Nanobody design against a tail assembly chaperone

This site on the tail assembly chaperone poses a mixed chemical problem: its helices and an adjoining loop present hydrophobic side chains among acidic and basic ones. A binder has to cover the nonpolar surface while leaving polar groups with partners or access to water.

Target sequence: MAVKLGDAPKTIEHIVKFKGTGQRLVFKVAFRNFTSSQFQALVASEISLGNLLVELITSWDAEVPLTAQGFADLEDHYPGVCAGFLEAWHDARRVAIEGN

Starting nanobody (VHH): AVQLQASGGGFVQPGGSLRLSCAASGFTDSVYLTGWFRQAPGKEREFVSAITWSGSGIYYADSVKGRFTISRDNSKNTVYLQMNSLRAEDTATYYCARRVITRDEVTGELYLRPVWGQGTQVTVSS

Co-folded model of the target and the binder:
């Protein structure tokens, strides 16, 4: 999707921190800025969290690959992290300017 | 098993207001998102509004922006749709749906699964 003058950016940089880990778990991510309609289409039917997050995140600074298996591996070590990335995506879109 | 109960439909004149409720019982998957959808006779179901459990994501279809307000009360496991300035074209059956995070007990994989409630009729007519 081409960025138009005055349109929101295609990606949103955001810092994701996870409580409950003593703040050892901090990620710099670039989230894809889907419209509401695009997002609703992604979740219209059942989807794995890993596959969904691969669609929502275009890059990150984690040592784990940006793949569904990478998210499954992260979740095994840090339960709740995938749900946390989902929440961070909404936060990033709501307050996008602060995540840069 | 999550059961969704949508209520609050009815007959109303143009310009009037209604408040829909979507309450869940039979608890307690990790709820991620609750949404409202509507379907008029002969038309496809369309997205109306959605809100995340945290309240951080709030979304509206263009056709309802400024007239409808979605909100939630997590302590009652309930999502509301306040519909103001109703028009004839808002006449439809309104459905609530949730997206829940479900874990496969064998593999441990997490899925985002839709759960639908029964519809409630909204009729806007003079």

All structures and binding outcomes here are computed, not measured. Numbering runs sequentially along each chain and follows no antibody scheme. Every edit is made in the binder, on the parent sequence, meaning the best design so far.

Trial 1 puts p.Ser56Asp/p.Ile101Pro in the binder, which is predicted to make it far poorer than the parent sequence. Beforehand, Ser56 hydrogen-bonds to target Glu87, and Ile101 rests against target Leu49 and Ala83. The variant has no reliable placement, so charge repulsion and a proline-distorted CDR3 are only possible explanations.

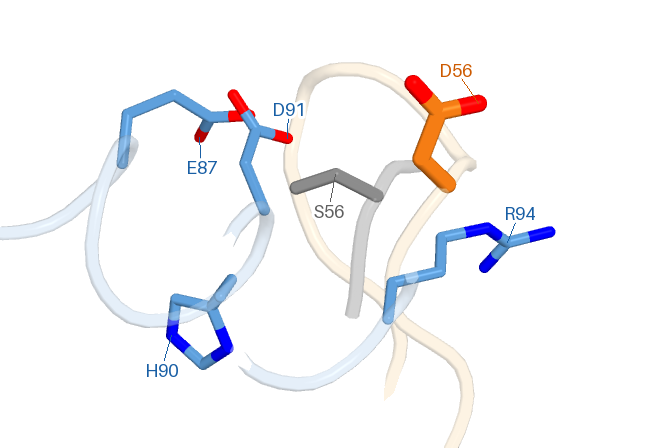
The p.Ser56Asp edit is overlaid on the earlier pose, with the old side chain gray, the new one orange, and target Glu87, His90, Asp91 and Arg94 blue. Each close-up shows one of several predicted models, with close polar atoms joined by dashes; a bond that most other predictions lack is treated as absent in the text.

Trial 2, p.Gly55Ile/p.Leu110Phe, is predicted to weaken affinity greatly. Gly55 has no stable contact, while Leu110 pairs its backbone with target Leu49 and lies against Leu49 and Glu75. No dependable complex emerges after the edits, perhaps because of added bulk or lost glycine flexibility.

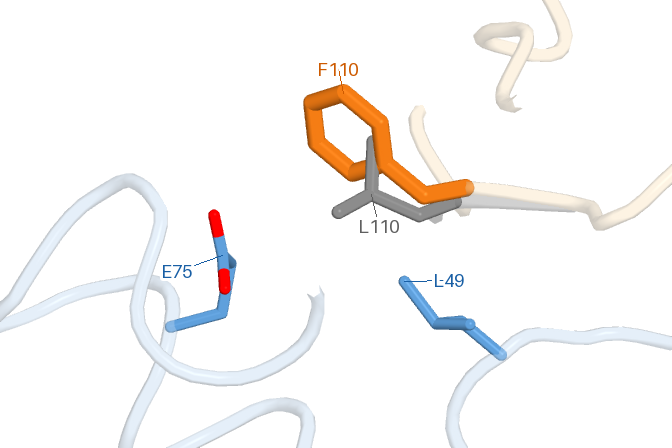
The p.Leu110Phe edit beside target Leu49 and Glu75.

In trial 3, the p.Ser30Arg/p.Arg99His variant gains predicted affinity. His99 preserves the arginine's packing and hydrogen bond to the backbone of target Val43, while Arg30 adds a glancing contact with target Ala83. These small differences do not explain the gain. Both edits enter the parent sequence.

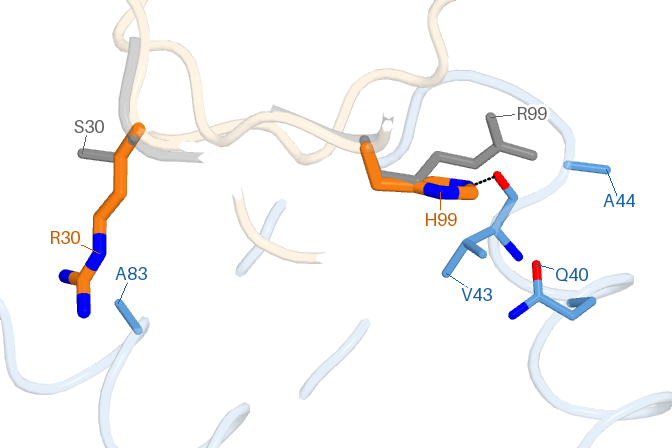
The p.Ser30Arg/p.Arg99His edits near target Val43 and Ala83.

For trial 4, p.Ser56Glu/p.Gly57Ser, the expectation is about the same binding. Position 56 gives up its hydrogen bond to target Glu87 and brings an acid near Asp91, but gains a backbone hydrogen bond with target Arg94. Ser57 only brushes that helix. The effects may cancel, and neither edit is kept.

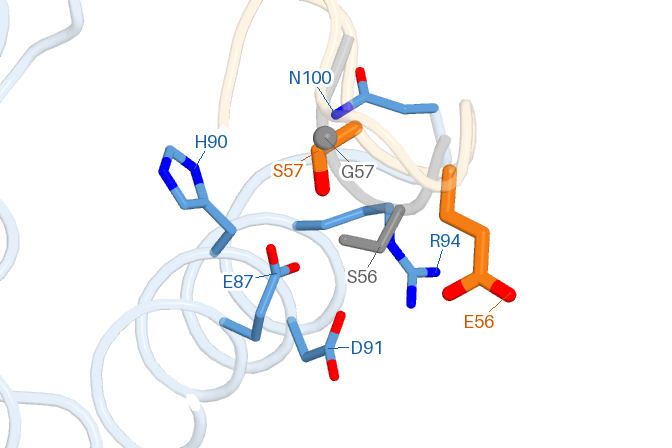
The p.Ser56Glu/p.Gly57Ser edits near target Glu87, His90, Asp91 and Arg94.

Given p.Tyr32Pro/p.Ser56Arg/p.His99Lys/p.Tyr111Trp in trial 5, the binder is predicted to bind worse. Pro32 still meets target Leu86 but loses the tyrosine's contacts with Phe39 and His90, including a hydrogen bond. Lys99 and Trp111 retain their predecessors' contacts, and Arg56 forms a salt bridge with target Asp91 while approaching the like-charged Arg94. The losses at position 32 may outweigh the gains.

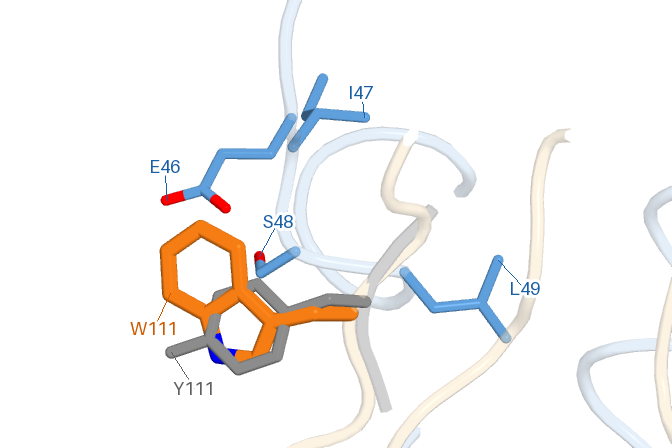
The p.Tyr111Trp edit beside target Glu46, Ile47 and Ser48.

With p.Tyr32Trp/p.Thr52Gln/p.His99Phe/p.Leu112Trp in trial 6, the modelled binder falls far short of the parent sequence. Tyr32 and Thr52 originally meet target His90, while His99 and Leu112 meet target Val43. Enlarging all four may overcrowd the interface, though no trustworthy pose is available to check.

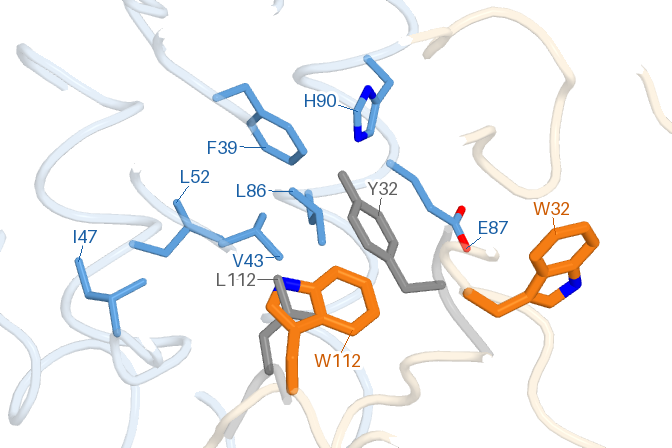
The p.Tyr32Trp/p.Leu112Trp edits among target Phe39, Val43, Leu86 and His90.

Trial 7 introduces p.Tyr32Asp/p.Ser56Arg/p.His99Arg/p.Leu110Tyr, which is expected to give a poorer binder. Asp32 loses contact with target Phe39 and His90, Arg99 shifts its hydrogen bond to the backbone of target Leu42, and binder Leu112 leaves target Val43. Tyr110 keeps the leucine's contacts. Salt bridges from Arg56 to target Glu87 and Asp91 apparently do not compensate for the altered packing.

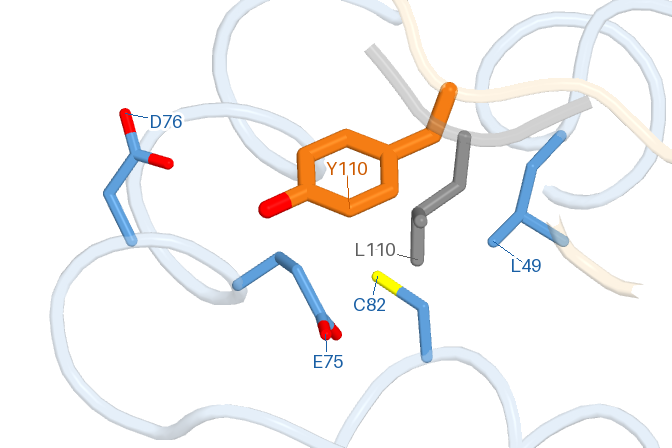
The p.Leu110Tyr edit beside target Leu49 and Glu75.

Trial 8, p.Gly57Ser/p.Tyr111Trp, leaves predicted affinity essentially as is. Trp111 covers the same target residues as tyrosine, Glu46 through Ser48, and Ser57 grazes target His90 and Arg94. Binder Pro114 gains contact with target Glu46 while binder Tyr32 loses target Phe39, possibly an even trade. The parent sequence stands.

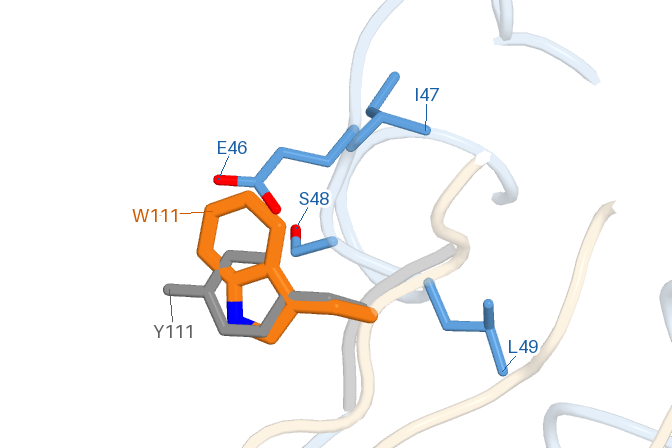
The p.Tyr111Trp edit along target Glu46 through Leu49.

In trial 9, the p.Arg103Lys/p.Glu109Asp variant roughly keeps its computed affinity. Neither residue at 103 engages the target steadily. The shorter Asp109 loses the hydrogen bond and packing with target Ser48, suggesting that these contribute little. Neither edit is retained.

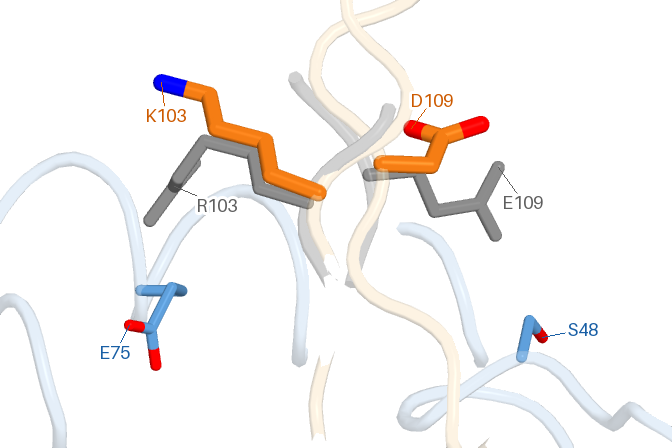
The p.Arg103Lys/p.Glu109Asp edits with target Ser48 and Glu75.

For trial 10, p.Tyr32Val/p.Ser56Glu/p.Gly57Ser/p.Tyr111Trp, the prediction is better binding. Val32 keeps target Leu86 and releases Phe39 and His90. Target Glu87 exchanges hydrogen bonds from binder Ser54 and Ser56 for a salt bridge with binder Arg30, while Trp111 keeps the existing loop contacts. The other edits are neutral in earlier pairings, hinting that the compact valine permits a better fit, but it is never tested alone. All four are carried forward.

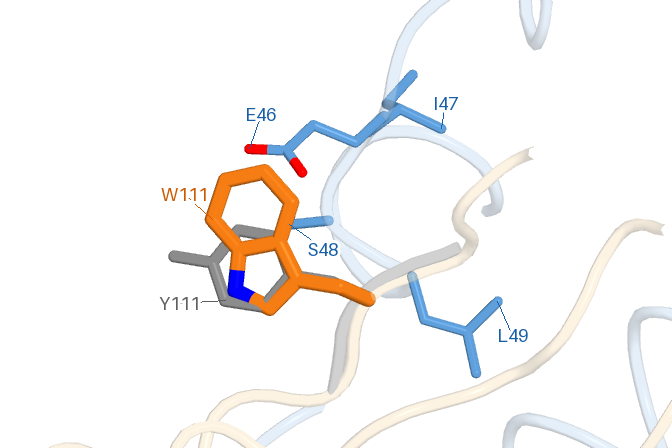
The p.Tyr111Trp edit with target Glu46, Ile47 and Ser48.

With p.Arg30His/p.Thr52Glu in trial 11, the binder appears to match the parent sequence in predicted affinity. His30 loses the salt bridge to target Glu87 and merely skims Ala83, while Glu52 lies against target His90 as threonine does. The bridge seems dispensable, unless Glu52 offsets its loss. The parent sequence is unchanged.

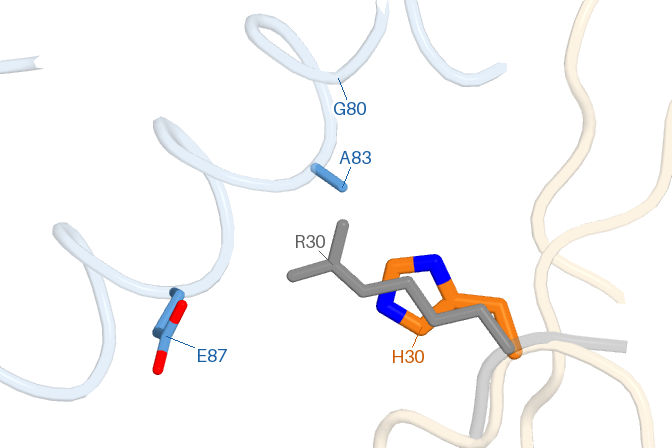
The p.Arg30His edit near target Ala83 and Glu87.

Trial 12 places p.Asp29Tyr/p.Glu56Arg/p.His99Pro/p.Leu112Tyr in the binder, which is predicted to make it much poorer. Pro99 loses both packing and hydrogen bonding to target Val43. Tyr112 preserves the backbone pairing with target Ile47, Arg56 bridges to target Glu87 and Asp91, and position 29 stays unengaged. The loss at 99 is a plausible cause, though not isolated.

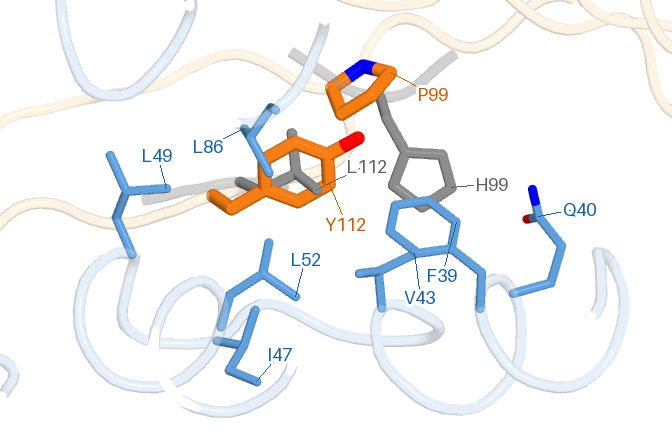
The p.His99Pro/p.Leu112Tyr edits among target Val43, Ile47, Leu52 and Leu86.

Trial 13, p.Tyr59Arg/p.Trp111Gln, sharply weakens predicted affinity. In the parent sequence, Tyr59 sits against target Ser36 and His90 and hydrogen-bonds to the latter, while Trp111 covers the target loop. The variant cannot be placed reliably, perhaps because flexible polar side chains replace two broad aromatic surfaces.

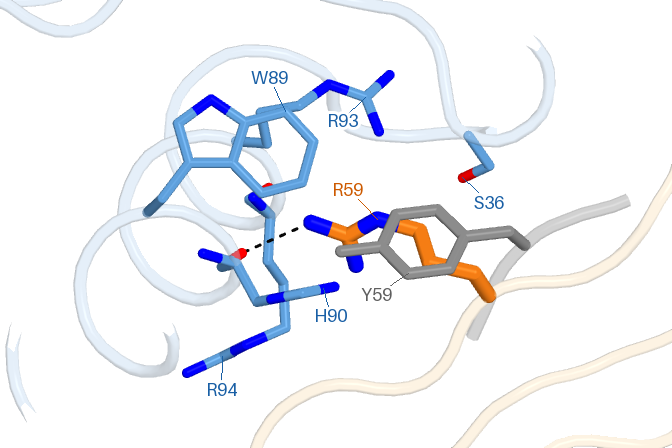
The p.Tyr59Arg edit near target Ser36, His90 and Arg93.

In trial 14, the p.Leu33Asp/p.Glu109Thr variant gains modelled affinity. Asp33 retains faint contacts with target Phe39 and Gln40 but leaves His90, and Thr109 reduces a hydrogen-bonded contact with target Ser48 to a light touch. The contacts do not account for the improvement. Both edits join the parent sequence.

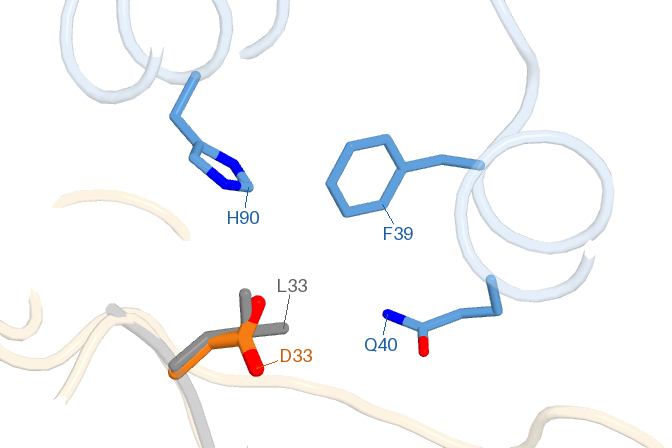
The p.Leu33Asp edit near target Phe39, Gln40 and His90.

For trial 15, p.His99Pro/p.Glu105Pro, the expectation is far worse binding. Pro99 again abandons target Val43, and binder Pro114 loses target Glu46. Position 105 has no lasting contact before or after, which points toward position 99, although either proline could reshape CDR3.

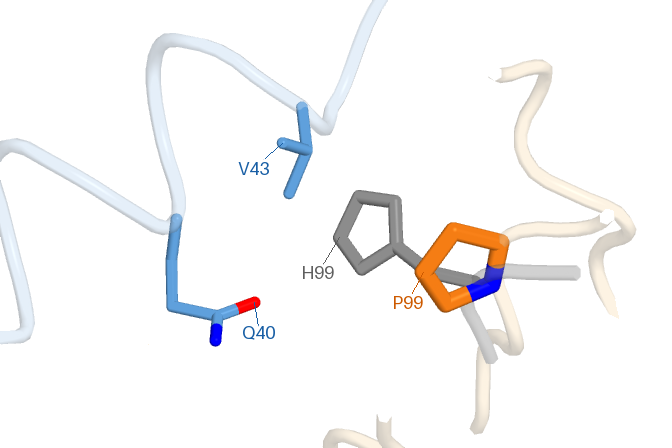
The p.His99Pro edit beside target Gln40 and Val43.

Given p.Val32Ala/p.Asp33Leu/p.Glu56Arg/p.His99Asp in trial 16, the binder is expected to bind far worse. Ala32 scarcely reaches target Leu86, and Asp99 loses the hydrogen bond and most contact with target Val43. Leu33 meets target His90 and Arg56 pairs with target Glu87 and Asp91, but these gains seem unable to replace what the shorter side chains give up.

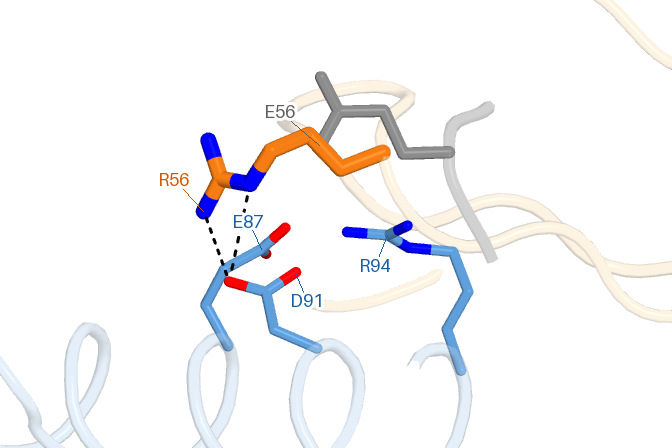
The p.Glu56Arg edit near target Glu87, Asp91 and Arg94.

With p.Tyr59Asp/p.Arg113Tyr in trial 17, the binder is predicted to underperform the parent sequence by a wide margin. Asp59 gains a hydrogen bond to target Ser36 and a salt bridge to Arg93, but loses His90. Tyr113 still touches target Glu46 but cannot form the arginine's salt bridge. Either loss could be responsible.

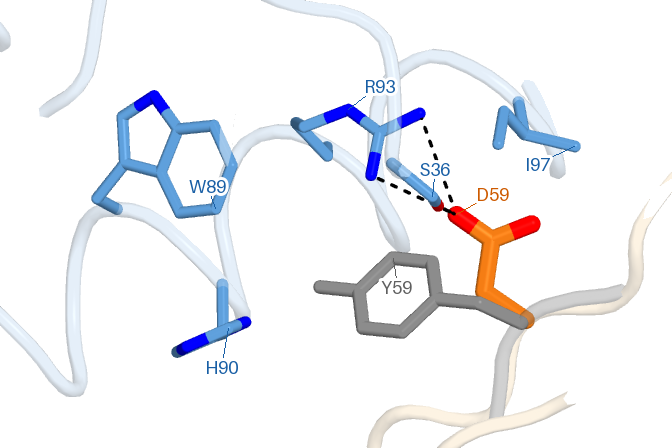
The p.Tyr59Asp edit near target Ser36, His90 and Arg93.

The best design is that of trial 14, which is predicted to bind far better than the start. It carries p.Ser30Arg/p.Tyr32Val/p.Leu33Asp/p.Ser56Glu/p.Gly57Ser/p.Arg99His/p.Glu109Thr/p.Tyr111Trp.

Final sequence: AVQLQASGGGFVQPGGSLRLSCAASGFTDRVVDTGWFRQAPGKEREFVSAITWSGESIYYADSVKGRFTISRDNSKNTVYLQMNSLRAEDTATYYCARHVITRDEVTGTLWLRPVWGQGTQVTVSS

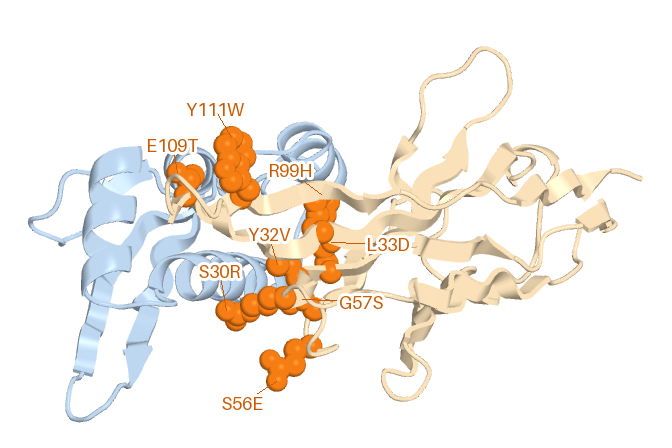
The final complex shows the target in pale blue, the binder in pale orange, and side chains that differ from the start as orange spheres.

The predictions favor a CDR3 that combines backbone recognition with nonpolar packing. Binder Leu110 and Leu112 pair with the backbone of target Leu49 and Ile47, Ile101 covers target Leu49 and Ala83, and either tyrosine or tryptophan at 111 lies along the loop. Position 99 appears to need a hydrogen-bond donor that reaches the backbone of target Val43, with histidine in every improved design. Binder Arg113 supplies a countercharge to target Glu46.

Along the helices, the predictions favor keeping binder Tyr59 against target His90 and a compact hydrophobic residue such as Val32 against target Leu86, with framework Phe37 and Phe47 on target Gln40. Binder Asp33 and Thr109 are favored as a pair, for unclear reasons. Variants with proline at 99 or 101, a charged residue at 59, or several enlarged side chains around target Val43 and His90 fare poorly, although all involve combined edits. Extra salt bridges are an unreliable guide: binder Arg56 forms them repeatedly, yet never rescues the predicted affinity of a variant that also replaces His99.